A nanobody against Schistosoma phosphoserine phosphatase

The nanobody covers a patch of helices and neighbouring loops on Schistosoma phosphoserine phosphatase, where hydrophobic side chains lie among charged and polar ones. All structures and binding outcomes here are computed, not measured.

Target sequence: MFADWSNIKCVCLDVDSTVCEDEGLDEIAGFLGVTDKVKKITEEAMNGELDITKALEARLSIMNLNLKKLTDFLDNHPVRLTPGVENLVNQFKENGVDVYLVSGGLYPLVNRVAKLLNIPEENVYANKLIFNNEGNTDC

Starting nanobody: QVQLAESGGGLVQPGGSLRLSCSASGGDFDYLEFGWYRQAPGKQRELVASINRKSGGRTNYADSVKGRFTISRDNVEKRVYLEMNNLKPEDTAVYYCNADDLSFQYWGQGTQVTVSS

Residues are numbered sequentially along each chain, not by an antibody scheme. Mutations are always in the binder, and the residues it contacts are the target's. Each mutant is made from, and compared with, the running best, initially the starting nanobody.

Mutant 1. Arg53Tyr/Leu102Ile changes a CDR2 arginine that lies against the target's Thr71 and salt-bridges Asp75, and a CDR3 leucine touching Leu67, Leu70, Thr71 and Pro108. Probably, the pair leaves the binder binding less tightly, and it is dropped. No reliable complex emerges, so contacts cannot explain the result.

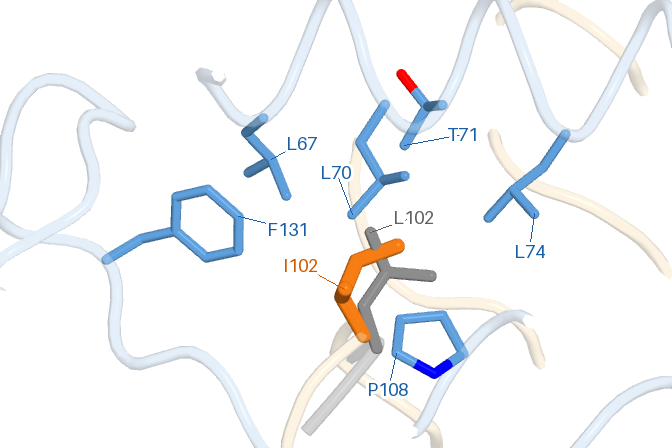
Leu102Ile near the target's Leu67, Leu70, Thr71 and Pro108, with the old side chain gray, the new one orange and target residues blue. Only one of the repeated predictions is pictured each time, with dashes for its possible hydrogen bonds; the text counts only contacts that most of the models share.

Mutant 2. In Asn52Thr/Asp100Phe/Ser103Thr, Asn52 starts out hydrogen-bonded to the target's Asp75, Asp100 bonded to Asn111 and Lys115, and Ser103 to Lys128 and the Leu129 backbone. The variant is predicted to enhance affinity and becomes the running best. Thr52 only grazes Asp75, Thr103 keeps the Leu129 bond, and Phe100 rests against Tyr107, Pro108 and Asn111. Covering those target rings may outweigh the lost salt bridge, though no mutation is isolated.

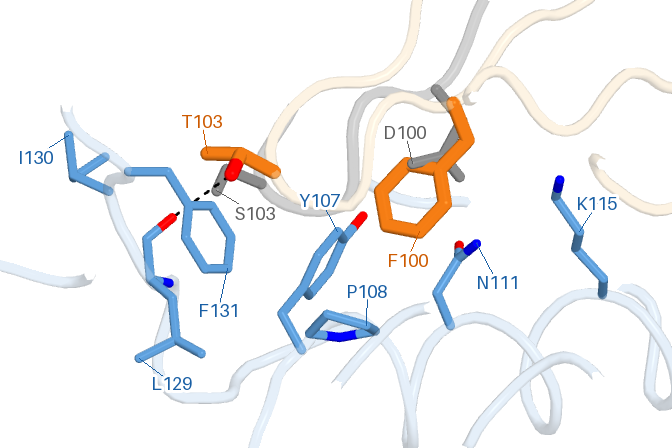
Ser103Thr and Asp100Phe with the target's Tyr107, Pro108, Asn111 and Leu129.

Mutant 3. Arg53Ser/Leu102Met replaces the arginine paired with the target's Asp75 and the leucine among Leu67, Leu70, Thr71, Leu74 and Pro108. Taken together, the mutations appear to favor binding in the model, and both are kept. Ser53 hydrogen-bonds Asp75 through backbone and side chain, Met102 keeps the leucine's partners, and the binder's Tyr31 gains contact with Leu67, Lys68 and Thr71. A smaller residue and a more flexible one may let the loops settle closer.

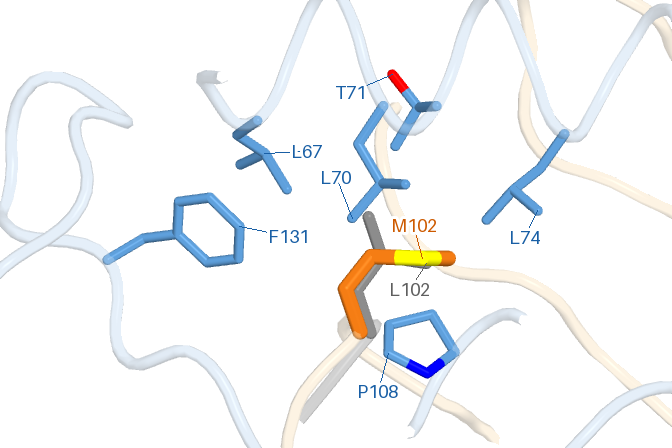
Leu102Met among the target's Leu67, Leu70, Leu74 and Pro108.

Mutant 4. Gln105Asp alters a CDR3 glutamine that hydrogen-bonds the target's Asn111 and touches Glu121. The mutation is predicted to tighten binding and is carried forward. Asp105 retains the Asn111 bond and forms a salt bridge with Lys115, which plausibly outweighs repulsion from nearby Glu121.

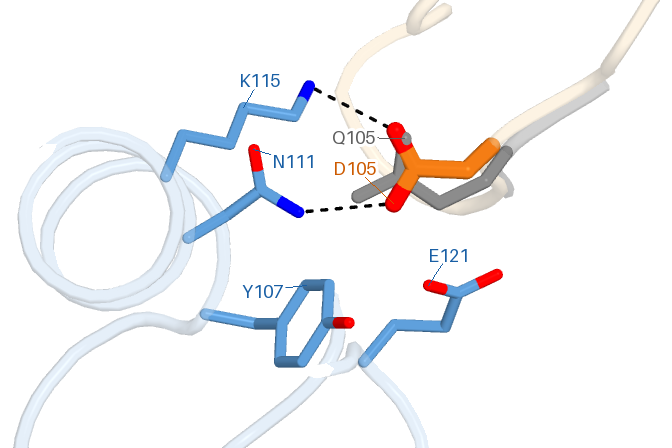
Gln105Asp with the target's Asn111, Lys115 and Glu121.

Mutant 5. Phe34Met changes a CDR1 residue with no lasting target contact. In the modelled complex, this is roughly affinity-neutral, and the running best stands. Methionine also makes no steady contact, which likely explains the indifference.

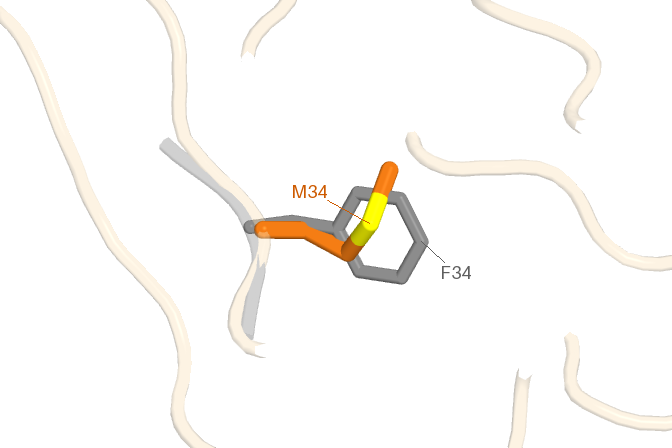
Phe34Met, with no target residue close enough to draw.

Mutant 6. Phe100Asp/Met102Leu/Thr103Arg changes three CDR3 residues, which respectively touch the target's Tyr107, Pro108 and Asn111, the leucine cluster, and the Leu129 backbone. As a set, they are predicted to disfavor binding strongly and are discarded. The complex cannot be modelled confidently. Losing the Phe100 ring is one possible cause among three.

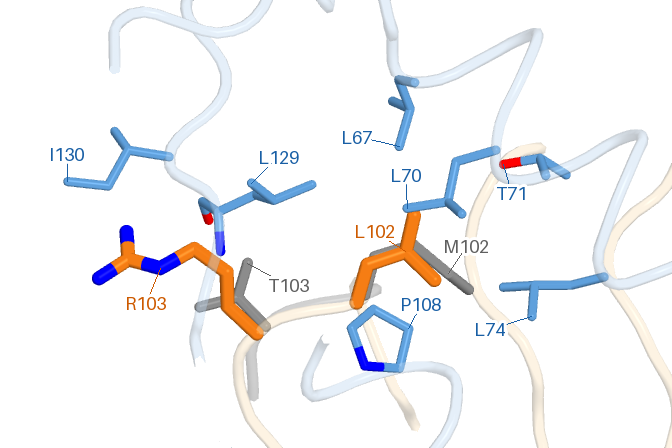
Met102Leu and Thr103Arg with the target's Leu67, Leu70, Leu74 and Leu129.

Mutant 7. Tyr31Asp/Phe104Gly/Asp105Glu removes a tyrosine lying on the target's Leu67, Lys68 and Thr71 and a phenylalanine brushing Lys128, and lengthens the acid bonded to Asn111 and Lys115. The binder is expected to hold far less tightly, so nothing is kept. With no dependable pose, lost aromatic packing is only a guess at the cause.

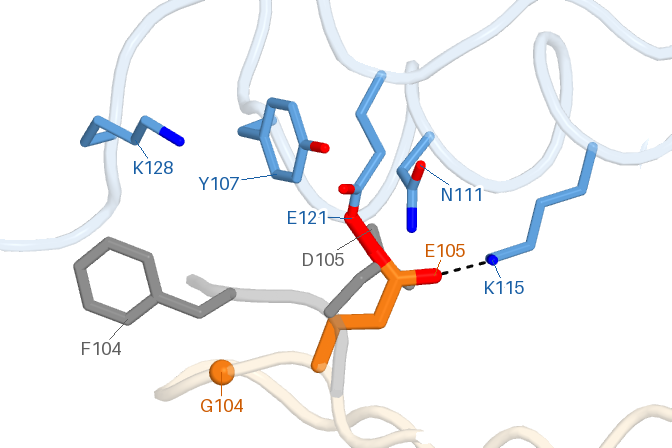
Asp105Glu and Phe104Gly with the target's Asn111, Lys115, Glu121 and Lys128.

Mutant 8. Glu33Trp/Thr52His/Thr103Ile replaces a CDR1 acid near the target's Asp75, a threonine now hydrogen-bonded to Asp75, and the threonine bonded to Leu129. The variant is computed to reduce affinity greatly and is dropped. Trp33 reaches Leu74 and Arg112 and bonds Asp75, but His52 merely touches Asp75, and Ile103 trades its hydrogen bond for contact with Phe131. The binder's Ser55 loses Asp75, Tyr31 loses Leu67 and Met102 loses Leu70, suggesting that added bulk shifts the loops.

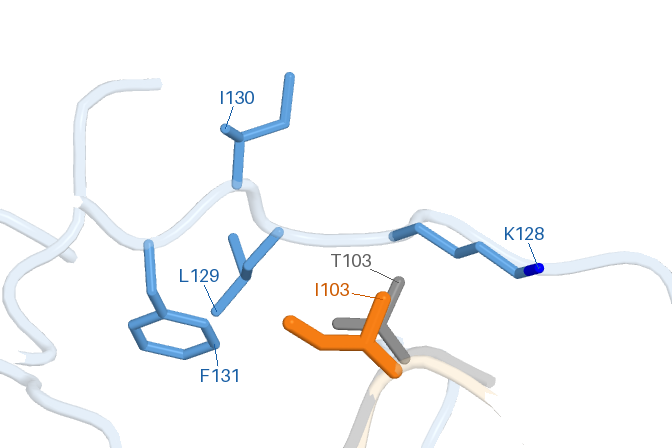
Thr103Ile beside the target's Leu129, Ile130 and Phe131.

Mutant 9. In Ser53His/Arg58His/Phe100Trp, Ser53 begins against the target's Thr71 and Asp75, and Phe100 on Tyr107, Pro108 and Asn111. Arg58, in CDR2, bonds the Leu74 and Asp75 backbone and touches Pro78, close to the like-charged Arg112. The combination appears strongly unfavorable to predicted binding and is set aside. His53 keeps the Asp75 bonds, but His58 makes no steady contact and Trp100 moves to Lys115. Two vacated patches may account for the loss.

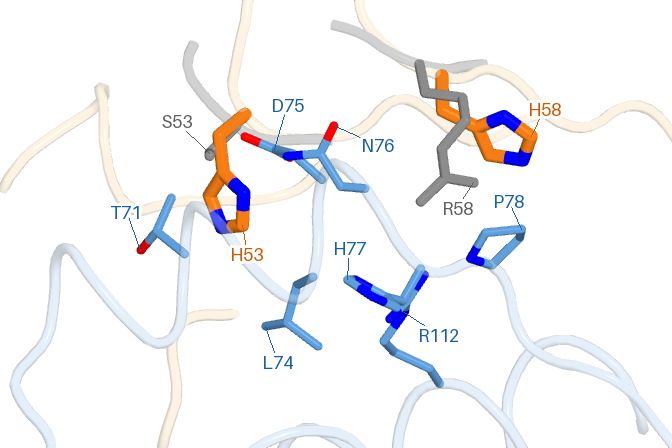
Ser53His and Arg58His with the target's Thr71, Leu74, Asp75 and Pro78.

Mutant 10. Tyr31Trp/Glu33Trp/Thr52His enlarges the tyrosine on the target's Leu67, Lys68 and Thr71, and two residues beside Asp75. Probably, the modelled binder holds much less tightly, and the running best stays. Trp33 and His52 both hydrogen-bond Asp75, yet Trp31 misses Leu67, and the binder's Ser55, Asn98 and Met102 lose Asp75, Lys115 and Leu70 respectively. As in mutant 8, crowding may cost more than new contacts repay.

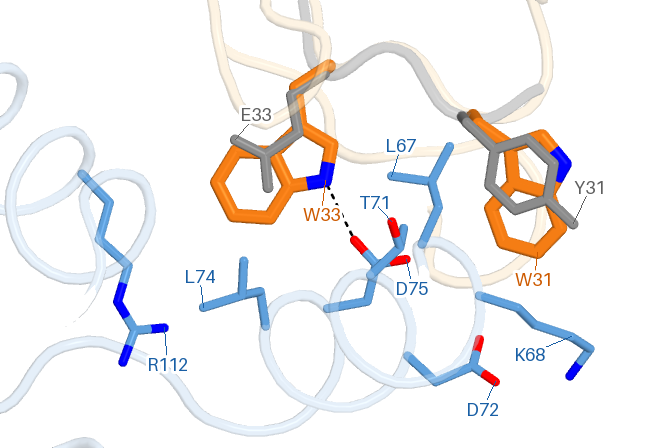
Tyr31Trp and Glu33Trp with the target's Leu67, Thr71, Asp75 and Arg112.

Mutant 11. Arg58Trp replaces the arginine bonded to the target's Leu74 and Asp75 backbone, near Pro78 and Arg112. The change is predicted to be about affinity-neutral and is not adopted. Trp58 lies on Asn76 and Pro78, while the binder's framework residues Leu47 and Asn60 reach Leu116. New packing and relief from charge repulsion may just balance the lost bonds.

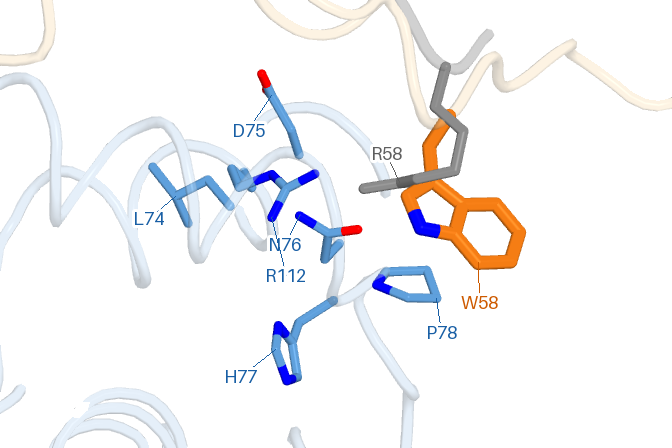
Arg58Trp with the target's Asn76, Pro78 and Arg112.

Mutant 12. Leu32Ile/Phe34Met/Arg58Ile changes two CDR1 residues without steady target contacts, plus the same backbone-bonding arginine. Together, they appear to favor binding in the model, giving a new running best. Ile58 fits along the target's Asp75, Asn76, His77 and Pro78, and the binder's Leu47 and Asn60 again reach Leu116. Ile32 and Met34 stay clear of the target. A snug fit at 58 is a plausible reason, but indirect CDR1 effects cannot be excluded.

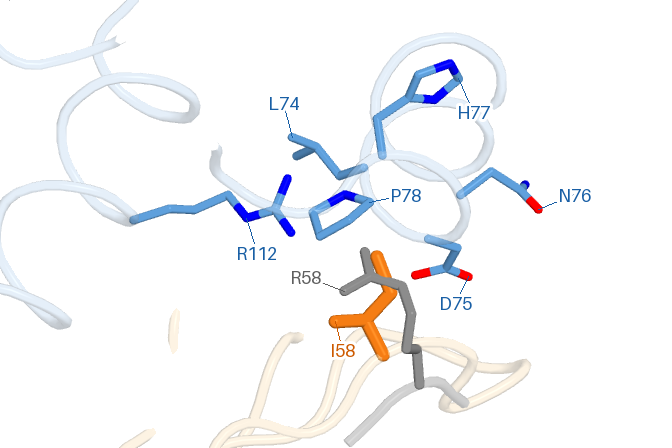
Arg58Ile along the target's Asp75, Asn76, His77 and Pro78.

Mutant 13. Gly57Lys/Thr103Gly alters a CDR2 glycine skimming the target's Asp75 and the threonine bonded to Leu129. Binding is expected to be far weaker, and neither is retained. Lys57 hydrogen-bonds Asn76, but Gly103 loses Leu129, and the binder's Thr52 and Ser55 lose their Asp75 bonds. Moving glycines in and out may reshape both loops.

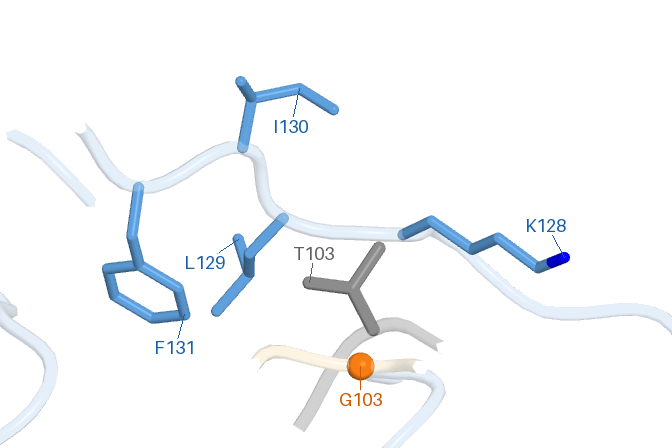
Thr103Gly near the target's Lys128, Leu129 and Ile130.

Mutant 14. Tyr31Asn/Ser55Arg/Ile58Phe changes the tyrosine on the target's Leu67, Lys68 and Thr71, a serine bonded to Asp75, and the isoleucine along Asp75 to Pro78. The variant is predicted to reduce affinity and is dropped. Asn31 bonds Thr71 but loses Lys68, Arg55 swaps Asp75 for a salt bridge with Asp72, and Phe58 misses Asn76. The new polar links apparently fail to compensate.

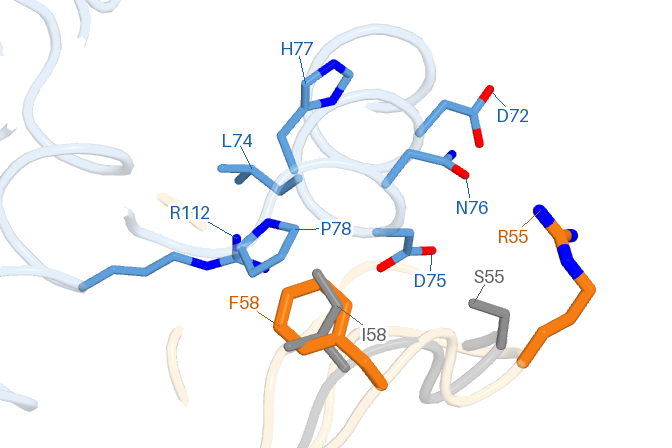
Ile58Phe and Ser55Arg with the target's Asp72, Asp75, Asn76 and Pro78.

Mutant 15. Gly57Asp/Asp101His replaces residues that only brush the target's Asp75 and Leu67, respectively. The pair appears to disfavor modelled binding heavily and is discarded. Neither new residue makes steady contact, and the binder's Thr52 bond and Ile58 contact with Asp75 vanish, as does Tyr31's with Leu67. Both substitutions of Gly57 accompany a lost Thr52 bond, hinting that glycine supports this loop's shape.

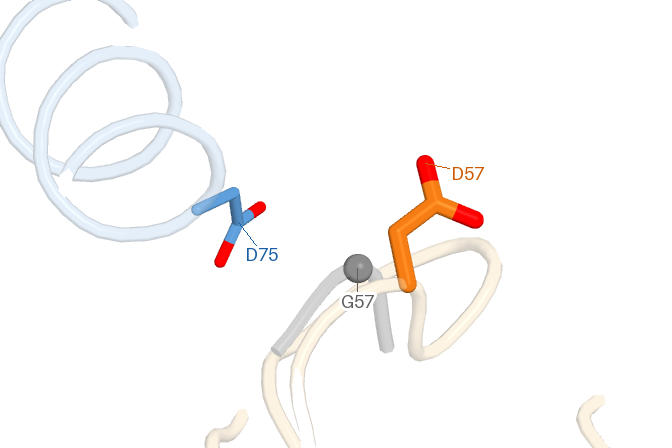
Gly57Asp near the target's Asp75.

Mutant 16. Thr52Asn/Ser53Arg/Met102Leu restores three starting residues, replacing a threonine bonded to the target's Asp75, a serine now just grazing Thr71 and Asp75, and the methionine in the leucine cluster. Predicted binding is much weaker, so the running best stands. Asn52 bonds Asp75, Arg53 salt-bridges Asp72 and Asp75, and Leu102 keeps the same partners. However, the binder's Tyr31, Ser55 and Ile58 each lose a contact, perhaps because arginine displaces its neighbours.

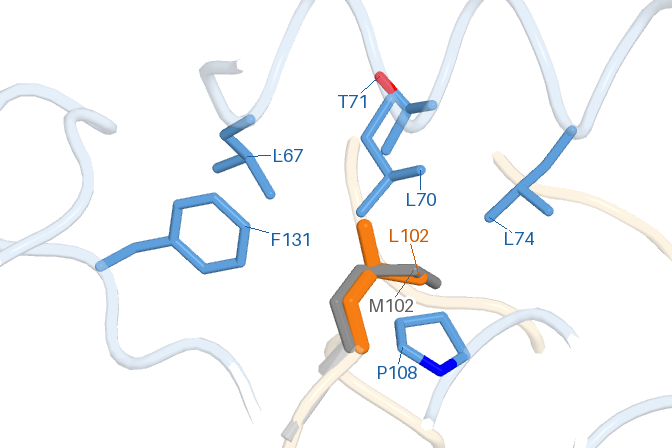
Met102Leu among the target's Leu67, Leu70, Leu74 and Pro108.

Mutant 17. Phe100Met replaces the ring resting on the target's Tyr107, Pro108 and Asn111. This is computed to be a strongly affinity-reducing change and is not kept. Met100 touches Asn111 and Lys115 but leaves Tyr107 and Pro108, and the binder's Thr52 loses its Asp75 bond, although Thr103 and Asp105 each gain a bond. Since tryptophan also left this patch, phenylalanine's particular size and shape seem to matter.

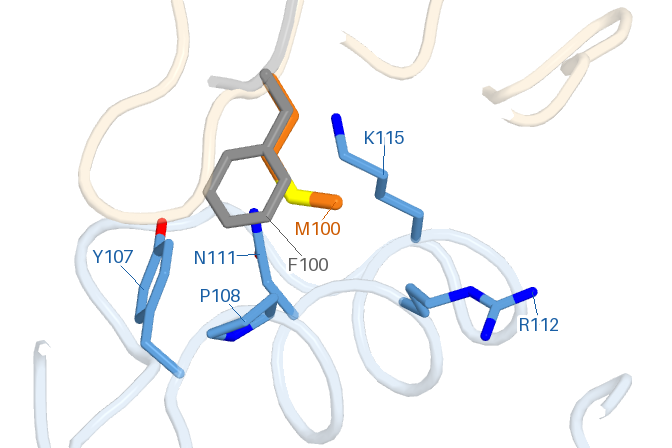
Phe100Met with the target's Tyr107, Pro108, Asn111 and Lys115.

Mutant 18. Ser53Arg/Ile58Arg/Phe100Asp puts the starting charges back in place of residues by the target's Thr71 and Asp75, along Asp75 to Pro78, and on Tyr107 and Pro108. Taken together, they are predicted to disfavor binding sharply and are dropped. No trustworthy pose results, though mutant 17 suggests that losing Phe100 could suffice.

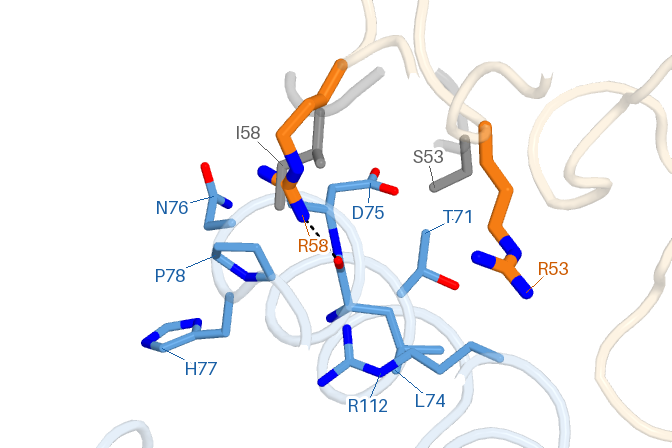
Ile58Arg and Ser53Arg with the target's Thr71, Asp75, Pro78 and Arg112.

The overall best is mutant 12, which differs from the start by Leu32Ile/Phe34Met/Asn52Thr/Arg53Ser/Arg58Ile/Asp100Phe/Leu102Met/Ser103Thr/Gln105Asp. Its interface is modelled confidently, and it is predicted to bind far better than the starting nanobody.

Final nanobody: QVQLAESGGGLVQPGGSLRLSCSASGGDFDYIEMGWYRQAPGKQRELVASITSKSGGITNYADSVKGRFTISRDNVEKRVYLEMNNLKPEDTAVYYCNAFDMTFDYWGQGTQVTVSS

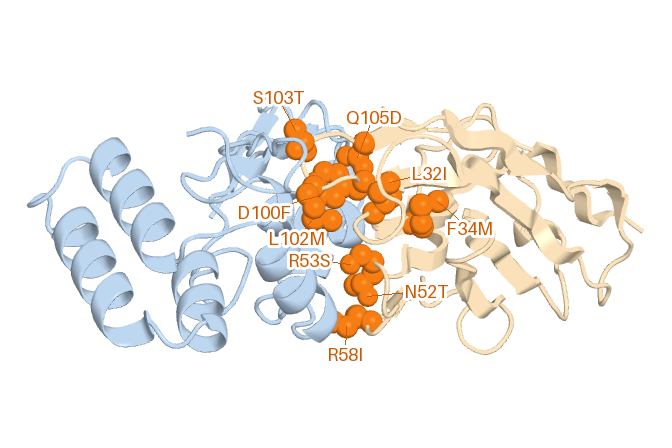
The whole final complex, with the target pale blue, the binder pale orange and side chains that differ from the start as orange spheres.

The predictions favor a binder that covers this target's hydrophobic patches with well-fitting side chains. The clearest evidence, from single mutations, supports phenylalanine at binder position 100, against the target's Tyr107 and Pro108, and aspartate at 105, bonded to Asn111 and Lys115. Evidence from combined mutations supports methionine at 102 in the leucine cluster, tyrosine at 31 over Leu67, Lys68 and Thr71, isoleucine at 58 along Asp75 to Pro78, and threonine at 103 bonded to the Leu129 backbone. Around the target's Asp75, the models prefer small hydroxyl-bearing residues at binder positions 52, 53 and 55, with glycine at 57. They argue against crowding that aspartate with rings or arginines, replacing Phe100, or gaining one new bond at the expense of several established contacts.